# Tuning an antibody against a carrier domain

The surface this antibody covered was mostly helical: a hydrophobic patch of methionine, valine and isoleucine, with aspartates and a loop tyrosine nearby. It belonged to a carrier domain-containing protein, possibly represented here by a single domain.

Target: MSENRKKYDDAFIEVLEIEPEDLNEKLEYSSIETWDSVGHMALIAELEDVFEVSLEMDDVIDFGSYHTGLKTMEKYGVAF

Starting antibody Fv: VH: QVQLVQSGAEVKKPGASVKVSCKASGYNFGEYLINWVRQAPRQGLEWMGMIAPFLGLTRYAQKFKDRVTMTRDTSTSTVYMELSSLRSEDTAVYYCARVPVTDDGSRYFDYWGQGTLVTVSS VL: DIVMTQTPLSLSVTPGQPASISCRSSESLLSDKGINALYWYLHKPGQPPQLLIYLVSNRFSGVPDRFSGSGSGTDFTLKISRVEAEDVGVYYCMQSVDYPHTFGGGTKVEIK

Modelled complex:
């Protein structure tokens, strides 16, 4: 697991208050109670801080799942 | 059954403001975008902007940026479009339309409201 | 702004005959996610616009298979294999690759 992948996973675990086994292809916006609109914006803010990027509005909107988010961060130069 | 029900027709004088409502039902309001599109008489369709109701994020066409405000009330599943400093060329039918959020970034308008005629005349 | 040019401006079609509508964009509609963000809508008299085709070639739910879309980059086509009376209205293409989203000027389809 790359250092960047660990940072990404830790952001999800900390912000959404979940366990590592919850990080899978079924983890999507609203699939758990902590990933609501408030949790979403907190998650985005944490990822922007950790990776020193600023996501465009469409990328924030389209960040719909754990897996999709990996592709989004790669768009901003984060290598996993 | 998906429905977008808009507020009724309005007649306004130049310089006034209008606020059009769009009440959503039959789906999870928080999972879709709402876009606003208008059509002036004998003209085509013109995109005005969008709102992501679940995030409270908005984007406006530059043409309307200084005059349009889009808001939402999640408790009533309703979005609003307010257009200020009205001019005669703002006479149009105003539509709200629903947009699915997908991971491919598409922005198609799958269901539309019935339209709201706003007439601006002196 | 991306300019969307539709041709023809109008069509008068005998029932049962094919129709073809062209939409050309001033810039490529291929997005950074690898899709051509091009859509077709039909605006029938007395009704709001309705979605026909999304992402160039996908028919929306309930849209008859006589409607088909094709194209890529800057050149797109909507075809109706056999025009019926209920197909009367104004057809619009739209792009969503850039802001503002822009529509073509429309193509009016009539039955003669």
């Amino acid at each position: 697991m790359s250092e960047n992948r660990k940072k990404y996973d830790d952001a999800f675990i900390e912000v959404l208050e979940i366990e590592p086994e919850d990080l899978n292809e079924k983890l999507e916006y609203s699939s758990i109670e902590t990933w609501d609109s408030v949790g979403h914006m907190a998650l985005i803010a944490e990822l922007e801080d950790v990776f020193e990027v600023s996501l465009e509005m469409d990328d924030v909107i389209d960040f719909g799942s754990y897996h999709t988010g990996l592709k989004t961060m790669e768009k901003y130069g984060v290598a996993f | 059954q998906v429905q977008l029900v808009q507020s009724g027709a309005e007649v306004k004088k130049p310089g006034a403001s209008v606020k059009v409502s769009c009440k959503a039902s039959g789906y999870n309001f928080g999972e879709y975008l709402i876009n606003w599109v208008r059509q002036a008489p004998r003209q085509g369709l013109e995109w005005m902007g969008m709102i992501a109701p679940f995030l409270g994020l908005t984007r406006y066409a530059q043409k309307f940026k200084d005059r349009v405000t889009m808001t939402r009330d999640t408790s009533t599943s309703t979005v609003y479009m307010e257009l200020s400093s009205l001019r005669s060329e703002d006479t149009a039918v105003y539509y709200c339309a629903r947009v699915p959020v997908t991971d491919d970034g598409s922005r198609y308008f799958d269901y539309w409201g019935q339209g709201t005629l706003v007439t601006v005349s002196s | 702004d991306i300019v969307m040019t539709q041709t023809p401006l109008s069509l008068s079609v005998t029932p049962g005959q094919p129709a073809s509508i062209s939409c050309r964009s001033s810039e490529s509609l291929l997005s950074d996610k690898g899709i051509n963000a091009l859509y077709w809508y039909l605006h029938k008299p007395g009704q709001p616009p309705q979605l026909l085709i999304y992402l160039v070639s996908n028919r929306f739910s309930g849209v008859p298979d006589r409607f088909s879309g094709s194209g890529s980059g800057t050149d797109f086509t909507l075809k109706i294999s056999r025009v019926e009376a209920e197909d009367v209205g104004v057809y619009y293409c739209m792009q969503s690759v850039d802001y503002p989203h822009t529509f073509g000027g429309g193509t009016k389809v009539e039955i003669k």

Every structure and binding effect here is a model's presumably sensible estimate, and none was measured. Numbering runs sequentially along each chain.

Initially, heavy-chain Leu33, Ala52, Leu55 and Val101 surrounded the target's Ile61, while heavy-chain Met50, Leu57 and Arg59 covered its Met57. Each variant was made from, and compared with, the best design so far: the incumbent.

## Heavy-chain Val101Phe

Val101, in CDR-H3, rested against the target's Ile61. With phenylalanine there, predicted affinity decreased. No reliable pose emerged, so crowding by the ring is only a guess.

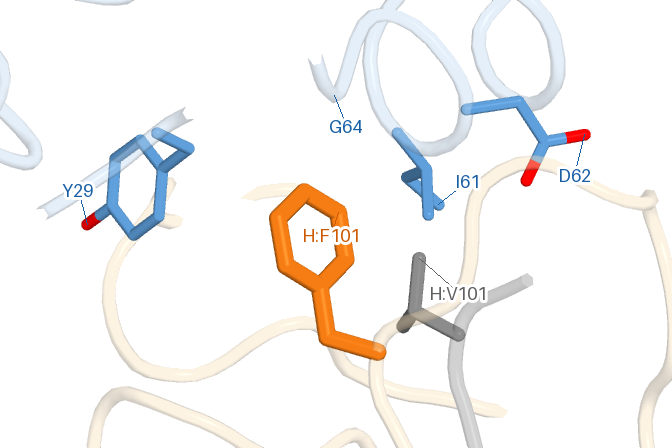
Heavy-chain Val101Phe near target Tyr29, Ile61 and Asp62, with the old side chain gray, the new one orange and target residues blue. In every panel, a dashed line is a polar contact in that particular model; a bond that most other predictions lack is treated as absent in the text.

## Heavy-chain Val101Trp

The same valine beside target Ile61 became tryptophan. Predicted affinity decreased sharply, and the complex could not be placed with confidence. That the larger ring fared worse suggests limited room.

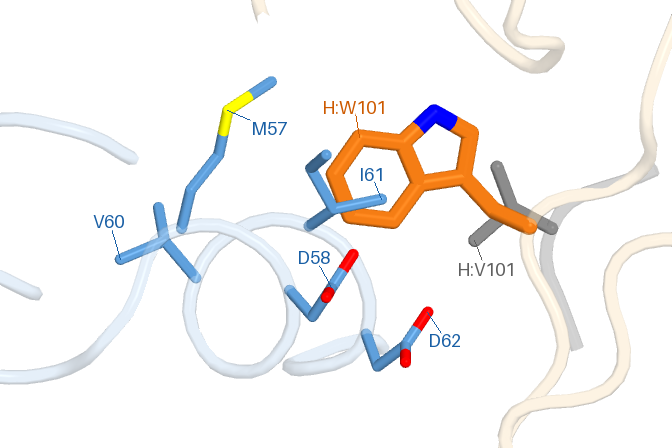
Heavy-chain Val101Trp, overlaid on the earlier pose, near target Met57, Ile61 and Asp62.

## Heavy-chain Arg107Tyr

Arg107, in CDR-H3, formed salt bridges with the target's Asp58 and Asp62. Tyrosine was expected to reduce affinity greatly. The pose was uncertain, but losing a positive charge beside these carboxylates is a plausible cause.

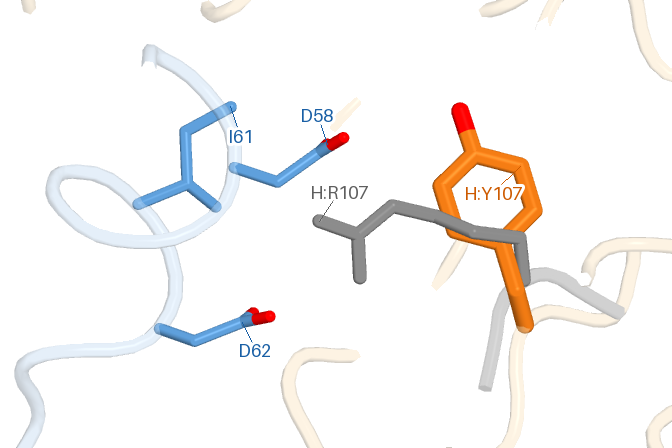
Heavy-chain Arg107Tyr, overlaid on the earlier pose, near target Asp58 and Asp62.

## Heavy-chain Phe54Trp

Phe54, in CDR-H2, lay against target Tyr29 and made a backbone hydrogen bond with Ser37. Tryptophan increased predicted affinity, giving a new incumbent. It touched both Tyr29 and Ile61 without that hydrogen bond, so its broader ring may have buried more surface. Heavy-chain Leu57 also reached target Val60, while heavy-chain Met50 left Met57.

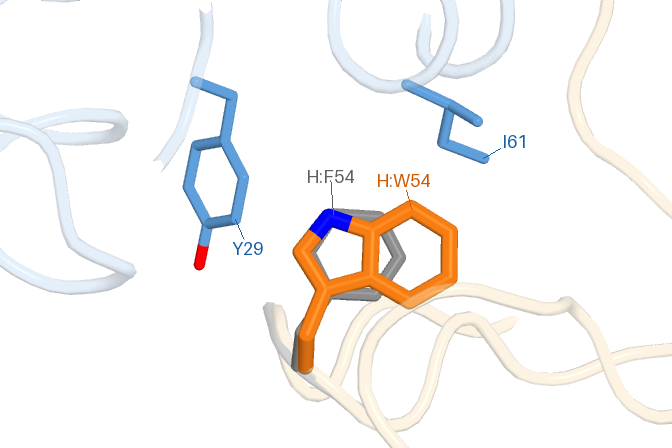
Heavy-chain Phe54Trp with target Tyr29 and Ile61.

## Heavy-chain Gly30Asp and Glu31Gly

Neither CDR-H1 residue had a lasting target contact. The pair was expected to enhance affinity and was carried forward. Asp30 leaned on and hydrogen-bonded to target Tyr29, while Gly31 stayed unengaged. Heavy-chain Met50 regained target Met57 as heavy-chain Arg59 lost it. The new bond may have helped, but neither mutation was tested alone.

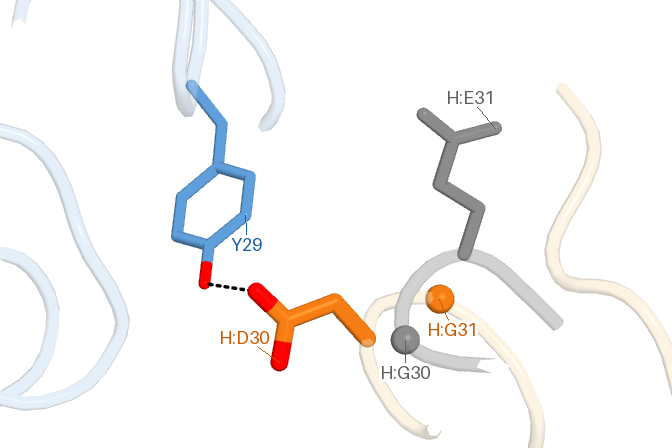
Heavy-chain Gly30Asp and Glu31Gly with target Tyr29.

## Heavy-chain Leu55Thr

Leu55, in CDR-H2, nestled among the target's Ser37, His40, Met41 and Ile61. Threonine brought a large decrease in predicted affinity. It retained only Met41, and heavy-chain Ala52 lost Ile61. A shorter, more polar side chain probably underfilled this hollow.

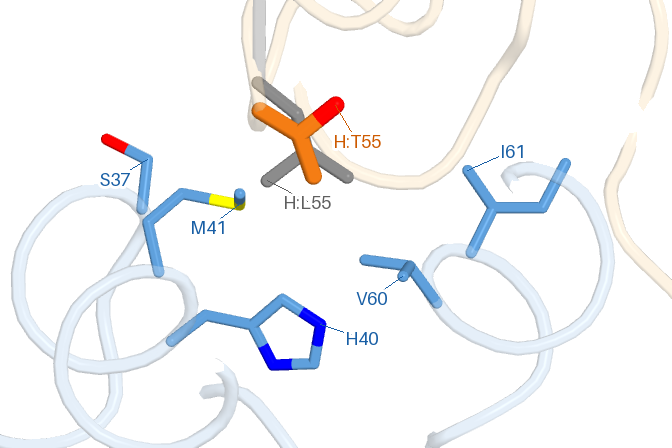
Heavy-chain Leu55Thr with target Ser37, His40, Met41 and Ile61.

## Heavy-chain Leu33Asn and Arg107Glu

Leu33, in CDR-H1, now only grazed target Ile61, while Arg107 bridged Asp58 and Asp62. Predicted affinity decreased steeply, with no dependable pose. Glutamate would likely repel the aspartates, though the asparagine may also have contributed.

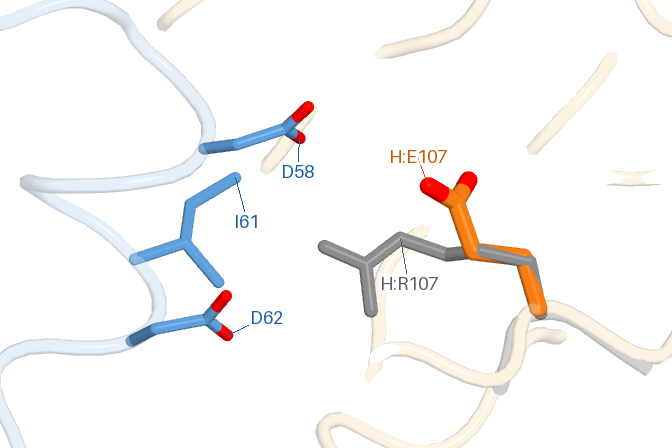
Heavy-chain Arg107Glu, overlaid on the earlier pose, near target Asp58 and Asp62.

## Heavy-chain Leu33Ile and Leu55Lys

Leu33 brushed target Ile61, and Leu55 filled the hollow beside it. Together, these mutations were expected to reduce affinity substantially. The antibody shifted: Ile33 contacted Ile61, Lys55 formed a salt bridge with target Glu48, and the hydrogen bond to Tyr29 disappeared. Lysine's charge may have suited the hollow poorly, and a new salt bridge evidently guaranteed no gain.

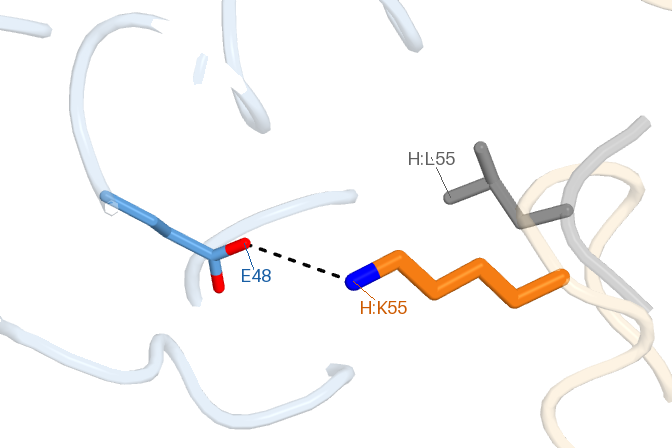
Heavy-chain Leu55Lys with target Glu48, the old binder overlaid on the new pose.

## Heavy-chain Leu33Gln

Here only Leu33, with its faint contact to target Ile61, changed. Predicted affinity decreased greatly. Glutamine still skimmed Ile61, but heavy-chain Asp30, Leu55 and Leu57 lost interactions with target Tyr29, Met41 and Val60, respectively, despite gains elsewhere. Leucine may therefore have supported the neighboring side chains.

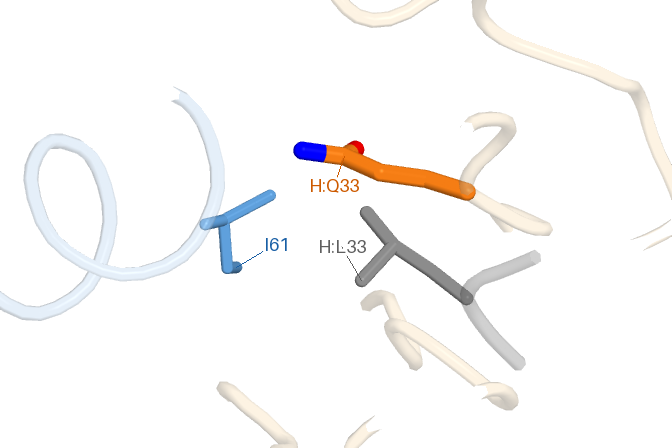
Heavy-chain Leu33Gln with target Ile61.

## Heavy-chain Asp30Gly and light-chain Tyr99Phe

Asp30 hydrogen-bonded to target Tyr29, as did Tyr99, in CDR-L3, to target Asp58. The variant was expected to reduce affinity severely. Glycine lost contact, while phenylalanine still touched Asp58 but lacked the bonding hydroxyl. Either missing bond, or both, could account for the result.

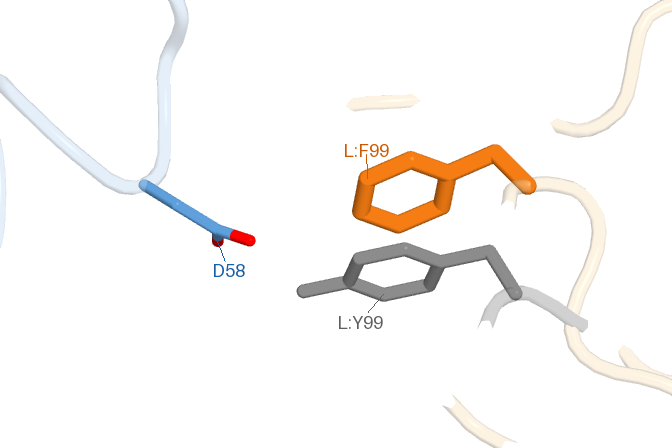
Light-chain Tyr99Phe with target Asp58.

## Heavy-chain Thr58Tyr and Arg107Lys

Thr58, in CDR-H2, scarcely reached target Met57, and Arg107 held both target aspartates. Predicted affinity decreased. Tyr58 remained peripheral, Lys107 bridged only Asp62, and light-chain Lys33 lost its own bridge to Asp62. Arginine's wider charged group may span the acids better, though the tyrosine's effect was not separated.

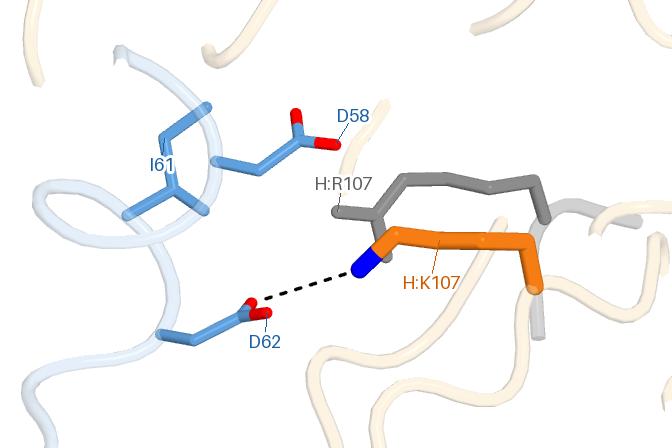
Heavy-chain Arg107Lys with target Asp58 and Asp62.

## Heavy-chain Leu55Thr and Leu57Tyr

Leu55 occupied its hollow, and its CDR-H2 neighbor Leu57 covered target Met57 and Val60. A large decrease in predicted affinity followed, and the pose was unresolved. Leu55Thr had been costly alone, so little can be inferred about the tyrosine.

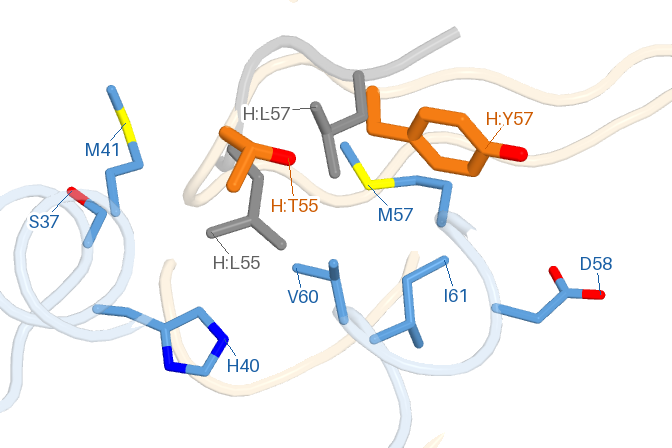
Heavy-chain Leu55Thr and Leu57Tyr with target Met41, Met57, Val60 and Ile61.

## Light-chain Ile35Asn

Ile35, in CDR-L1, made no consistent target contact. Predicted affinity was essentially unchanged, and the incumbent stayed. Asparagine was equally unengaged. Light-chain Lys33 lost its salt bridge to target Asp62, suggesting that this bridge was dispensable.

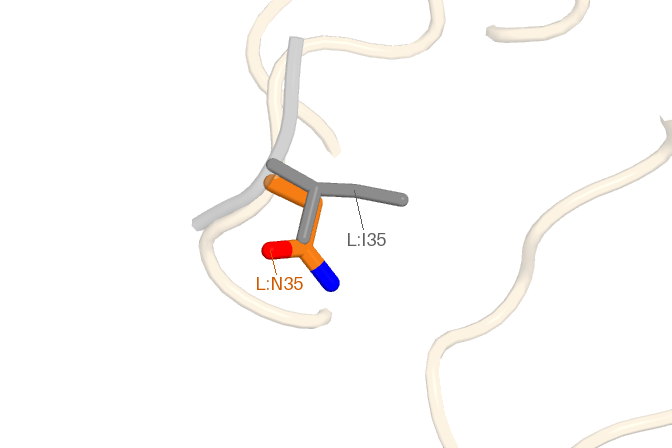
Light-chain Ile35Asn, with no target residue near enough to draw.

## Heavy-chain Thr58Ile and Thr102Glu

Thr58 grazed target Met57, while Thr102, in CDR-H3, had no stable partner. The pair was expected to enhance affinity, and this variant became the incumbent. Ile58 only brushed Met57, as Glu102 did target Asp62. These contacts do not explain the gain.

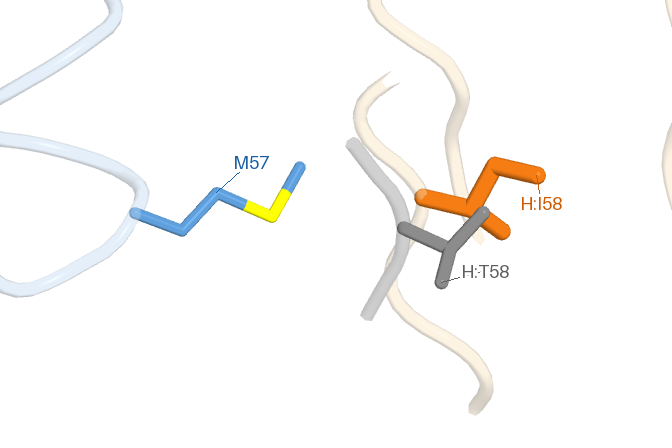
Heavy-chain Thr58Ile with target Met57.

## Heavy-chain Asp30Asn and Leu57Trp

Asp30 hydrogen-bonded to target Tyr29, and Leu57 lay across Met57 and Val60. Predicted affinity decreased sharply. Asn30 hardly reached Tyr29. Trp57 added target Met41, but heavy-chain Leu55 lost that residue and heavy-chain Met50 lost Met57. Crowding by the ring, the missing bond, or both may have been responsible.

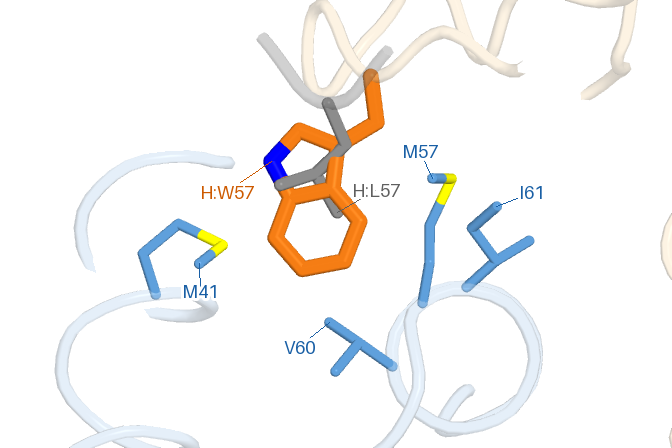
Heavy-chain Leu57Trp with target Met41, Met57 and Val60.

## Heavy-chain Trp54Asn and Leu57Val

In this incumbent, Trp54's contact was a backbone hydrogen bond with target Ser37, and Leu57 covered Met57 and Val60. The smaller pair was expected to reduce affinity greatly. Asn54 kept that bond and gained one to Tyr29, while heavy-chain Asp30 lost its own. Val57 traded Val60 for Ile61, and heavy-chain Met50 and Leu55 lost their target methionine contacts. Reduced bulk may have loosened CDR-H2's fit.

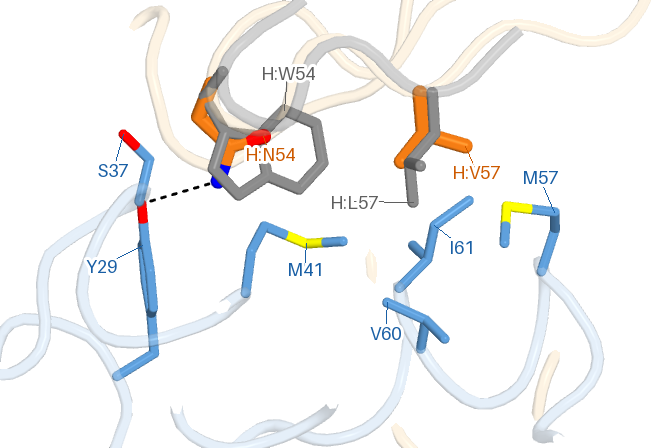
Heavy-chain Trp54Asn and Leu57Val with target Tyr29, Ser37, Met57 and Ile61.

## Heavy-chain Phe109Met and light-chain Lys33Tyr

Phe109, in CDR-H3, had no persistent target contact, while Lys33, in CDR-L1, formed a salt bridge with target Asp62. Predicted affinity held about level, and neither mutation was kept. Met109 remained unengaged, and Tyr33 hydrogen-bonded to Asp62, perhaps compensating for the bridge.

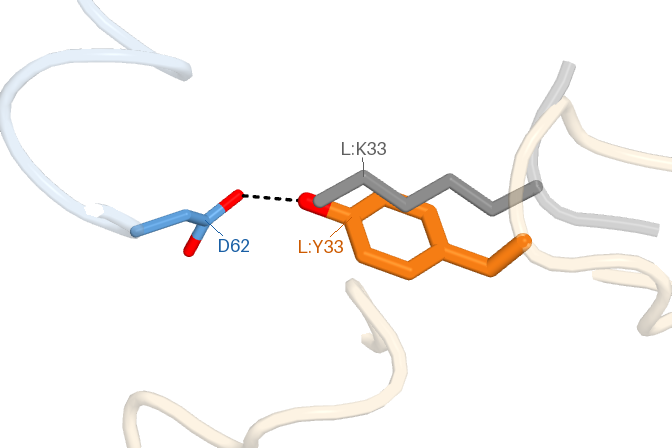
Light-chain Lys33Tyr with target Asp62.

## The best design

The last incumbent carried heavy-chain Gly30Asp, Glu31Gly, Phe54Trp, Thr58Ile and Thr102Glu. Its predicted affinity was far above the starting design's, and its interface was modelled with confidence.

Final sequence: VH: QVQLVQSGAEVKKPGASVKVSCKASGYNFDGYLINWVRQAPRQGLEWMGMIAPWLGLIRYAQKFKDRVTMTRDTSTSTVYMELSSLRSEDTAVYYCARVPVEDDGSRYFDYWGQGTLVTVSS VL: DIVMTQTPLSLSVTPGQPASISCRSSESLLSDKGINALYWYLHKPGQPPQLLIYLVSNRFSGVPDRFSGSGSGTDFTLKISRVEAEDVGVYYCMQSVDYPHTFGGGTKVEIK

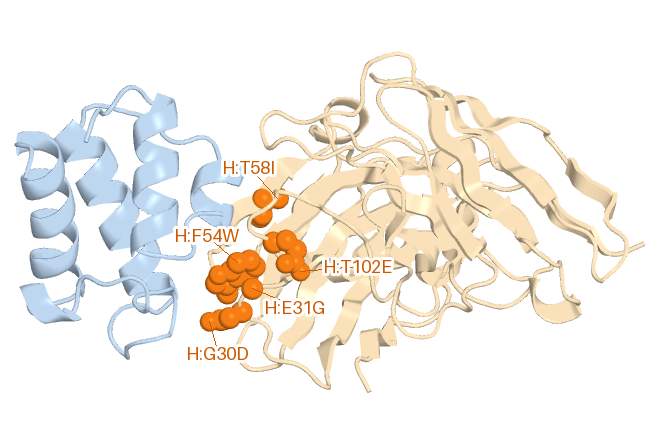
The final complex, with the target pale blue, the binder pale orange and side chains that differ from the start as orange spheres.

## What this target wants

The predictions favored a well-fitted hydrophobic cover over the target's Met41, Met57, Val60 and Ile61. Single mutations supported heavy-chain leucines at 33 and 55, a compact valine at 101, and tryptophan over phenylalanine at 54. Heavy-chain Leu57 also appeared well suited, although it was only changed alongside other residues.

Around that patch, they favored heavy-chain Arg107 spanning target Asp58 and Asp62. Paired mutations suggested value in the hydrogen bonds from heavy-chain Asp30 to target Tyr29 and from light-chain Tyr99 to target Asp58. Light-chain positions 33 and 35 seemed more forgiving.

On the heavy chain, the predictions argued against aromatic rings at 101, polar replacements at 33 or 55, and loss of the positive charge at 107.